# Designing a Minibinder Against a DUF5071 Domain-Containing Protein

The binder covers a surface of mixed character on its target, a DUF5071 domain-containing protein from *Chitinophaga*. Part of that surface is greasy and aromatic, with leucine, isoleucine, methionine and tryptophan side chains. Around it lie many acidic residues, which carry negative charge. A good partner must therefore satisfy two kinds of chemistry at once.

The structures described here are computed models, and each change in binding was judged by how confident a structure predictor was in the interface, never by a laboratory measurement.

Target sequence: MKRYLPKQKLDMEAVEYLQTCNFADIRQDVPALLEWLQDLNWMVGDGIGDYLRPHVNEIKEDILPILLSDDDQWKYGIVICLLYTTTVKLDEAYLPVLQRMAADPVGEEKDWELDEWAEKILRKQV

Starting binder sequence: GPEIEIDVDIIDEDTGEVVAKGKVVEEDGETYVEFTIDGKHYRLPLDGYVYRPDRPYISEYQQLYLRALVKKALRKASPEFNNLDVELTVTPLN

In silico complex, binder last:
Amino acid sequence: MKRYLPKQKLDMEAVEYLQTCNFADIRQDVPALLEWLQDLNWMVGDGIGDYLRPHVNEIKEDILPILLSDDDQWKYGIVICLLYTTTVKLDEAYLPVLQRMAADPVGEEKDWELDEWAEKILRKQV
Amino acid sequence: GPEIEIDVDIIDEDTGEVVAKGKVVEEDGETYVEFTIDGKHYRLPLDGYVYRPDRPYISEYQQLYLRALVKKALRKASPEFNNLDVELTVTPLN
């Protein structure tokens, strides 16, 4: 198990170590890091979000499958911790799923207010 | 005991009027929202745990998450609550 991968939801030592890592060295483990955004009650999620936020376009191939899934709670974590909060202009690949969420929320997306959050993200891209 | 107090305003989304005030409470490892509307008491389980160690800290993201959980619990409890909004106030107790 890599030192920067949390062993459990309170493993703040791993999250602190992650902050010292070069992104290229940990890129292969981004899918494992994204799993910690499934439940924002988990303390490790904040630091993982902070680390990944500048890299949202570099990791779009890992993020887009989540946004296209039916795991609406995980989408909420991704949106709140990464896509809304990033200062990076989003890659065009994100626009279709965000436009769909804003206009036609499905499943529990409306319960998570993902339509409203997606609209806010889209407004920031103009 | 808990290190924070989490108060909830339950708001009619259409009028902006606060229709109930409640609290997020923890009992025996389970988290609930408690409030009274029209003289009826509600104690609704939240699906997530609000982590409260001895000096609890709830980040901005955890507060947004908790708000979303309370709204989901309201809609699950009654169709009459579908148009209710929620605002949290977190108060440190130490």
């Amino acid at each position: 198990m890599k030192r920067y991968l949390p062993k459990q939801k309170l493993d703040m030592e791993a999250v602190e170590y992650l902050q010292t890592c070069n992104f290229a060295d940990i890129r292969q483990d981004v899918p494992a890091l994204l799993e910690w955004l499934q439940d924002l009650n988990w303390m490790v999620g904040d630091g993982i979000g902070d680390y990944l936020r500048p890299h949202v376009n570099e990791i779009k191939e890992d993020i887009l499958p989540i946004l296209l899934s039916d795991d609406d709670q995980w989408k909420y974590g991704i949106v709140i911790c990464l896509l809304y909060t990033t200062t990076v202009k989003l890659d065009e690949a994100y626009l279709p799923v965000l436009q769909r969420m804003a206009a036609d929320p499905v499943g529990e997306e409306k319960d998570w207010e993902l339509d409203e959050w997606a609209e806010k993200i889209l407004r920031k891209q103009v | 005991g808990p290190e924070i107090e989490i108060d909830v305003d339950i708001i009619d989304e259409d009028t902006g009027e606060v229709v109930a005030k409640g609290k997020v409470v923890e009992e025996d490892g389970e988290t609930y929202v408690e409030f009274t509307i029209d003289g009826k008491h509600y104690r609704l389980p939240l699906d997530g745990y609000v982590y409260r160690p001895d000096r609890p800290y709830i980040s901005e993201y955890q507060q947004l998450y908790l708000r979303a959980l309370v709204k989901k619990a309201l809609r699950k409890a009654s169709p009459e609550f579908n148009n209710l909004d929620v605002e949290l106030t977190v108060t440190p107790l130490n």

The 94-residue binder meets the target mainly through its first helix, which holds positions 61 to 75. A loop before the helix adds contacts. On the target, Leu40, Trp42, Met43, Ile80 and Trp112 offer nonpolar surface, while Asp46, Glu108, Asp111 and Glu113 supply negative charge. In each round, one or two changes were made to the parent, meaning the best design so far. A variant became the new parent only if its predicted binding was stronger.

## Round 1: Y51D and S59T

Both changes fell in the loop before the helix. The binder's Tyr51 made no steady contact with the target, while its Ser59 hydrogen-bonded to target Asp46.

The double variant was predicted to bind more weakly, so the parent stayed. The new Asp51 formed a salt bridge with target Lys9, and Thr59 kept the bond to Asp46. Elsewhere, however, binder Tyr65 lost its hydrogen bond to target Gln73 and its packing against Tyr76. Those losses may have outweighed the new salt bridge, though the pair does not show which change was responsible.

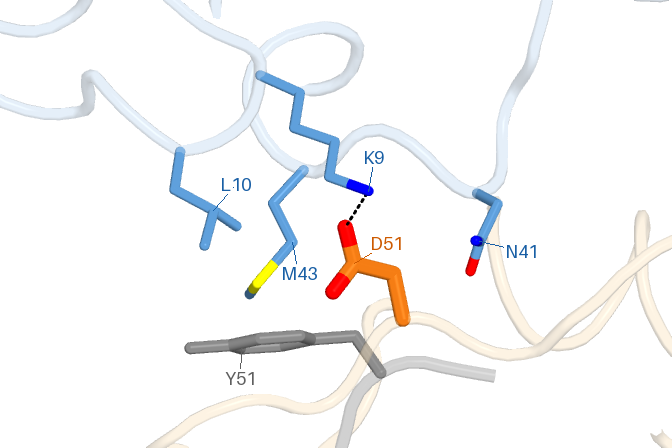
Close-up of Y51D, with the old side chain gray, the new one orange, and target residues Lys9, Leu10, Asn41 and Met43 blue. Each close-up shows one of several predicted models, with close polar atoms joined by dashes; the description keeps to bonds found in a majority of the models.

## Round 2: L64R and Y65H

These neighbors sit on the first helix. Leu64 packed against target Ile80, and its backbone hydrogen-bonded to target Tyr76. Tyr65 hydrogen-bonded to target Asp39 and Gln73 and packed against Leu40, Asn41, Tyr76 and Trp112.

Predicted binding was far weaker, and the parent was kept. The model no longer placed the binder with confidence, so no new contacts can be described. A likely factor is the charge that L64R brought to a spot beside nonpolar Ile80, but the effect of Y65H cannot be separated from it.

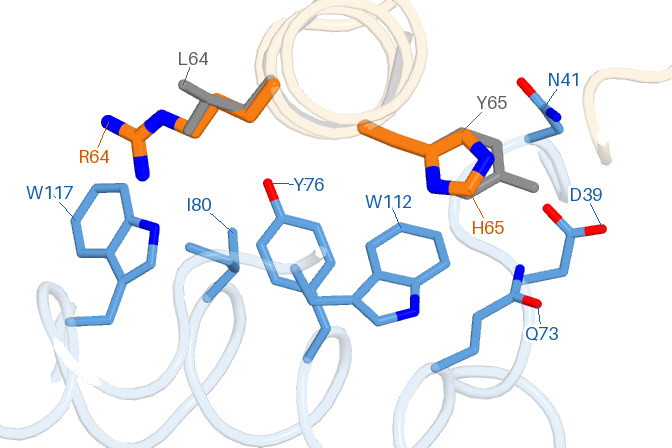
Close-up of Y65H and L64R, with target residues Asp39, Asn41, Gln73, Tyr76, Ile80, Trp112 and Trp117.

## Round 3: A68H

The binder's Ala68, on the helix, made a small nonpolar contact with target Trp112.

This single change left predicted affinity essentially unchanged, and the parent was retained. His68 touched both Tyr76 and Trp112 of the target and hydrogen-bonded to Glu113. Meanwhile, binder residues Gln62, Leu64 and Tyr65 each lost a hydrogen bond. Gains and losses may roughly have cancelled.

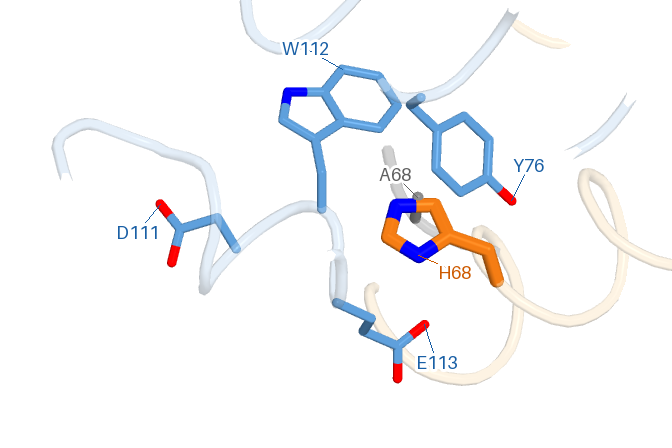
Close-up of A68H, with target residues Tyr76, Asp111, Trp112 and Glu113.

## Round 4: Y49W and S59A

Both positions are in the loop. Tyr49 only grazed target Asn41, and Ser59 held its hydrogen bond to target Asp46.

The variant was expected to have reduced affinity, and the parent stayed in place. Trp49 still made only slight contact with Asn41, while Ala59 had no steady contact at all. Alanine's side chain cannot form a hydrogen bond, so losing the link to Asp46 is a plausible cause, although Y49W may have contributed.

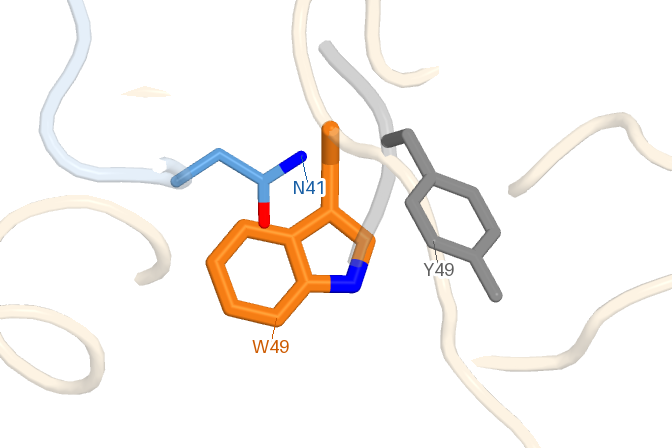
Close-up of Y49W, with target residue Asn41.

## Round 5: Y51A and R67Q

Tyr51, in the loop, again started with no steady target contact. Arg67, on the helix, formed a salt bridge with target Glu113.

Predicted binding was weaker, and the parent did not change. Neither Ala51 nor Gln67 made a steady contact, and binder Arg75 also lost its salt bridge with target Asp111. Glutamine is uncharged and cannot replace arginine's salt bridge, which probably hurt, but Y51A was present too.

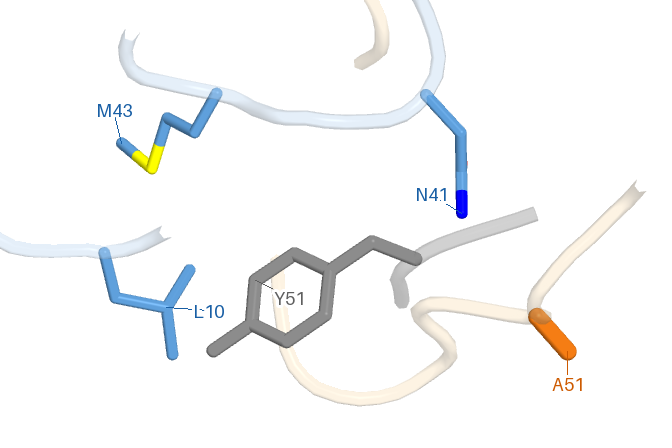
Close-up of Y51A, with target residues Leu10, Asn41 and Met43.

## Round 6: A68V and K71F

Both changes lie on the helix. Ala68 packed against target Trp112, and Lys71 formed a salt bridge with target Glu113.

The pair was predicted to bind more tightly and became the new parent. Val68 reached both Tyr76 and Trp112, while Phe71 packed against Glu113 in place of the salt bridge. Some polar contacts made by Gln62 and Arg75 disappeared from the model as well. The extra nonpolar surface may have more than made up for them, but the two changes were not tested apart.

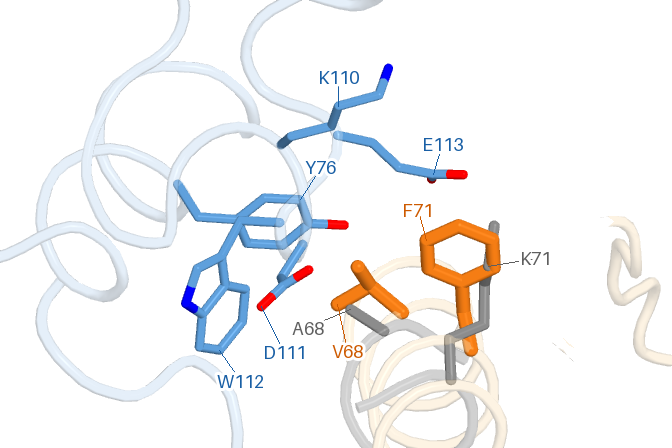
Close-up of A68V and K71F, with target residues Tyr76, Lys110, Asp111, Trp112 and Glu113.

## Round 7: Y61N and Y65F

On the same helix, the parent's Tyr61 hydrogen-bonded to target Arg53 and packed against Ile80 and Thr85. Its Tyr65 had hydrogen bonds to Asp39 and Gln73 as well as packing against Leu40, Asn41, Tyr76 and Trp112.

This combination was expected to enhance affinity, and it replaced the parent. Asn61 hydrogen-bonded to target Asp46 and still touched Ile80. Phe65 gave up both hydrogen bonds yet kept every packing contact. This suggests that the aromatic ring at position 65 matters more than the hydroxyl, with the caution that Y61N arrived at the same time.

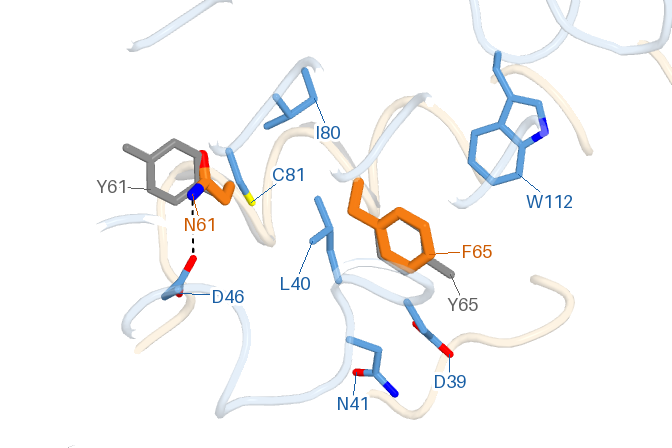
Close-up of Y65F and Y61N, with target residues Asp39, Leu40, Asn41, Asp46, Ile80, Cys81 and Trp112.

## Round 8: S59T

The loop residue Ser59 hydrogen-bonded to target Asp46, and here threonine was tried without a companion change.

Predicted binding was weaker, so serine stayed in the parent. Thr59 kept the hydrogen bond and even packed against Asp46. The listed contacts therefore do not explain the decline.

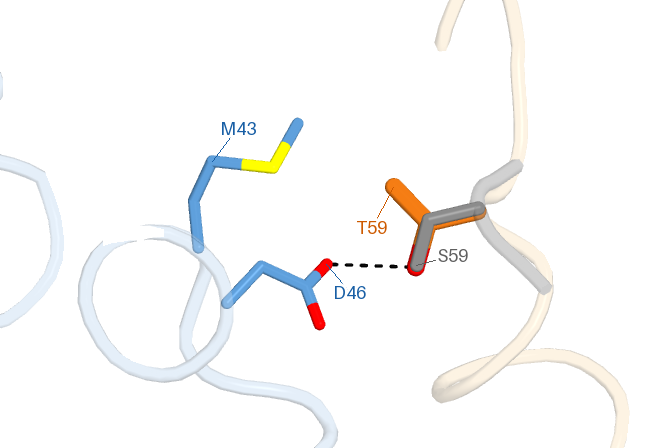
Close-up of S59T, with target residues Met43 and Asp46.

## Round 9: Q62I and K72E

Both residues are on the helix. Gln62 lightly touched several target residues, from Leu40 to Asp46. Lys72 formed a salt bridge with target Glu108 and packed against Asp111 and Trp112.

The variant was predicted to bind much more weakly, and the parent was unchanged. Its placement on the target was too uncertain to read contacts from. K72E put a negative charge where the target is already negative, so repulsion is the likeliest reason, though Q62I may share the blame.

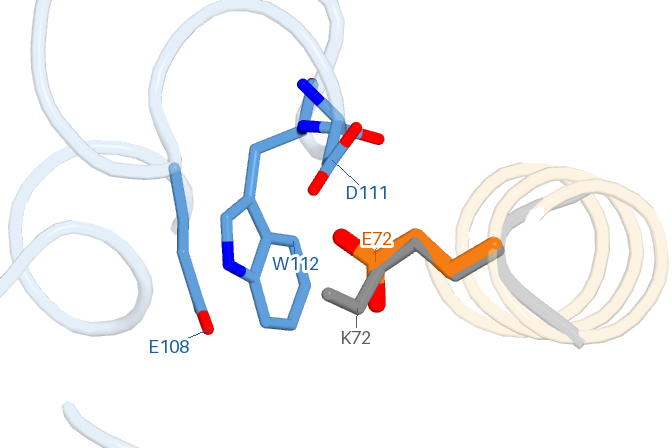
Close-up of K72E, laid onto the earlier design's pose, with target residues Glu108, Asp111 and Trp112.

## Round 10: R52L and V68R

Arg52, in the loop, brushed against target Leu10. Val68, on the helix, packed against target Tyr76 and Trp112.

A large drop in predicted affinity followed, and the parent was kept. Again the model gave no reliable position for the binder. V68R swapped a compact nonpolar side chain for a long charged one beside two aromatic residues, which may not have been accommodated. The contribution of R52L is unknown.

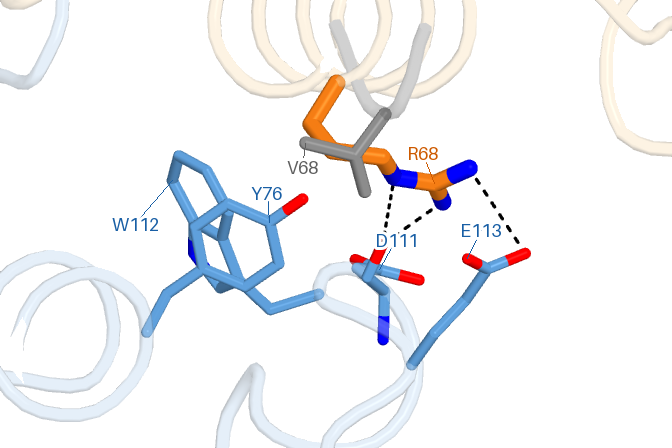
Close-up of V68R, with target residues Tyr76, Asp111, Trp112 and Glu113.

## Round 11: D47E

Asp47 lies in the loop and had no steady contact with the target. The change lengthened the side chain while preserving its negative charge.

The variant was predicted to bind more tightly and became the parent. Glu47 did not touch the target steadily either, so the contacts offer no explanation for the gain.

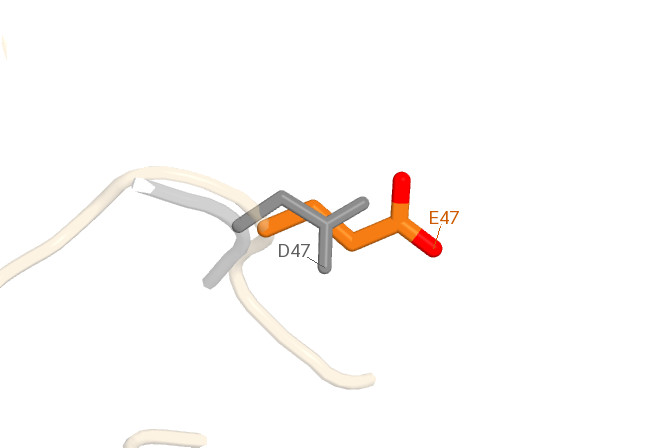
Close-up of D47E, where no target residue is close enough to be drawn.

## Round 12: Y57F and R75W

Tyr57, in the loop, packed against target Met43. Arg75, near the end of the helix, packed against target Asp111 and formed a salt bridge with it.

Predicted binding was far weaker, leaving the parent as it was. Phe57 lost steady contact with Met43, Trp75 made only slight contact with Lys110 and Asp111, and binder Val50 no longer packed against target Trp42. Tryptophan has no positive charge to pair with Asp111, a probable part of the loss, but this pair alone cannot settle the matter.

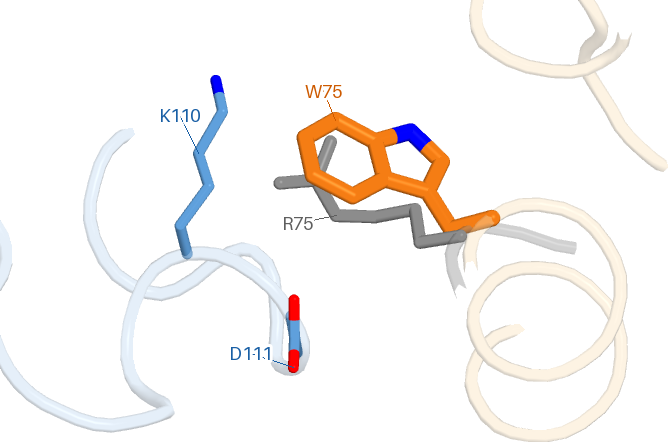
Close-up of R75W, with target residues Lys110 and Asp111.

## Round 13: F65M

Phe65, on the helix, packed against target Leu40, Asn41 and Trp112. Methionine was tried there by itself.

The change was expected to reduce affinity greatly, and phenylalanine was retained. The model lost its confident placement of the binder. Methionine is nonpolar but has no aromatic ring, so nonpolar character alone appears insufficient here.

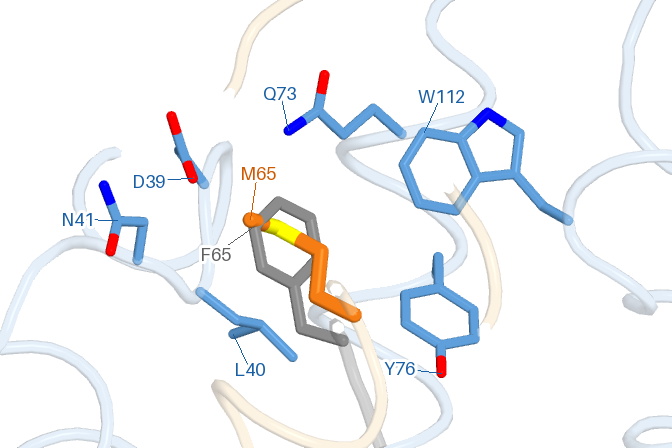
Close-up of F65M, with target residues Asp39, Leu40, Asn41, Gln73, Tyr76 and Trp112.

## Round 14: Y57L and F65I

Tyr57 packed against target Met43 from the loop, and Phe65 packed against Leu40, Asn41 and Trp112 from the helix. Both aromatic residues were replaced by aliphatic ones.

Once more, predicted binding was far weaker, and the parent survived. No dependable pose emerged. The result fits a need for an aromatic ring at position 65, although Y57L could also have done harm.

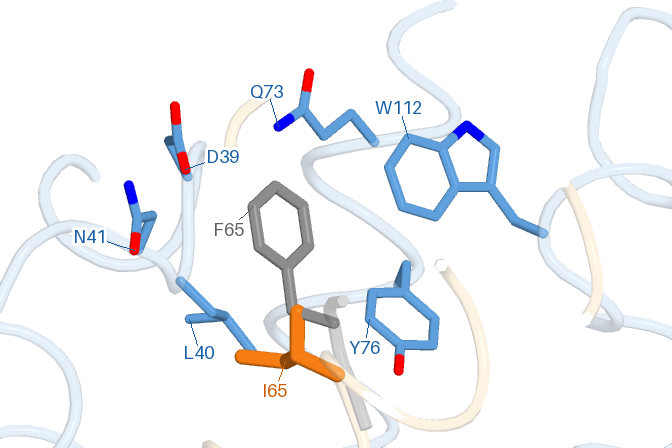
Close-up of F65I, with target residues Asp39, Leu40, Asn41, Gln73, Tyr76 and Trp112.

## Round 15: R75N

Arg75 packed against target Asp111 and formed a salt bridge with it. This time it was changed alone.

The variant was predicted to bind much more weakly, so arginine remained. Asn75 barely reached Asp111, and Val50 again lost its packing against target Trp42. Asparagine is shorter and uncharged, which probably explains much of the drop.

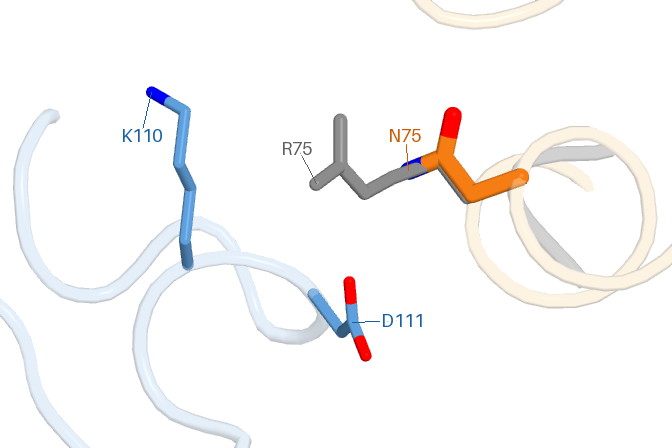
Close-up of R75N, with target residues Lys110 and Asp111.

## Round 16: Y49F and R52K

Both changes were in the loop. Tyr49 lightly touched target Asn41, and Arg52 lightly touched Leu10 and Trp42.

Predicted affinity was reduced, and the parent stood. Phe49 packed more firmly against Asn41, but Lys52 made no steady contact. Binder Val50 lost its packing against Asn41 and Trp42, and Phe71 lost its contact with Asp111. These losses may outweigh the gain, without showing which change caused them.

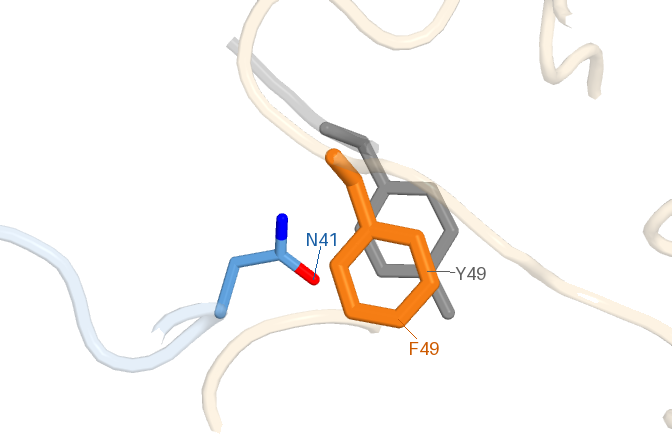
Close-up of Y49F, with target residue Asn41.

## The Final Design

The best design overall was the parent that emerged from Round 11. It carries D47E, Y61N, Y65F, A68V and K71F, and its predicted binding is far stronger than that of the starting binder.

Final binder sequence: GPEIEIDVDIIDEDTGEVVAKGKVVEEDGETYVEFTIDGKHYRLPLEGYVYRPDRPYISENQQLFLRVLVFKALRKASPEFNNLDVELTVTPLN

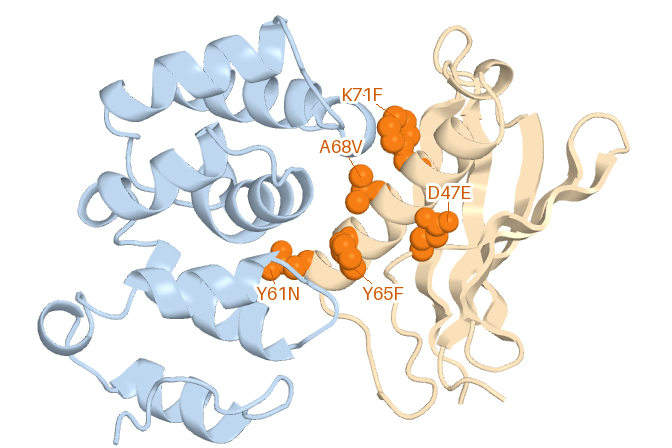
The whole final complex, with the target pale blue, the binder pale orange, and the side chains that differ from the start shown as orange spheres.

## What This Target Wants From a Binder

The predictions favor a helix that sets nonpolar side chains against the target's greasy patch and positive ones against its acids. Position 65 carries much of the interface and calls for a large aromatic side chain. Phenylalanine served well beside Leu40, Asn41 and Trp112, while methionine alone was very costly. Position 68 suits a compact nonpolar residue such as valine. Histidine was neutral there, and arginine appeared only in a failed pair. Leucine at 64 and phenylalanine at 71 also fit this pattern, but both were tested only in pairs.

Positive charge is best supported at position 75, where losing arginine alone was severe. Arg67 and Lys72 face Glu113 and Glu108 in the same way, though their evidence comes from double changes. In the loop, position 59 favors serine, a small polar partner for Asp46, and even threonine was predicted to weaken binding. Tyr57 is best left beside Met43, with the caution that it was never changed alone.

The main things to avoid are negative charge facing the target's acidic residues, charge pushed against its nonpolar surface, and loss of the ring at 65. The gain from D47E is a reminder that a residue without direct contacts can still shift a prediction for reasons the model's contacts do not reveal.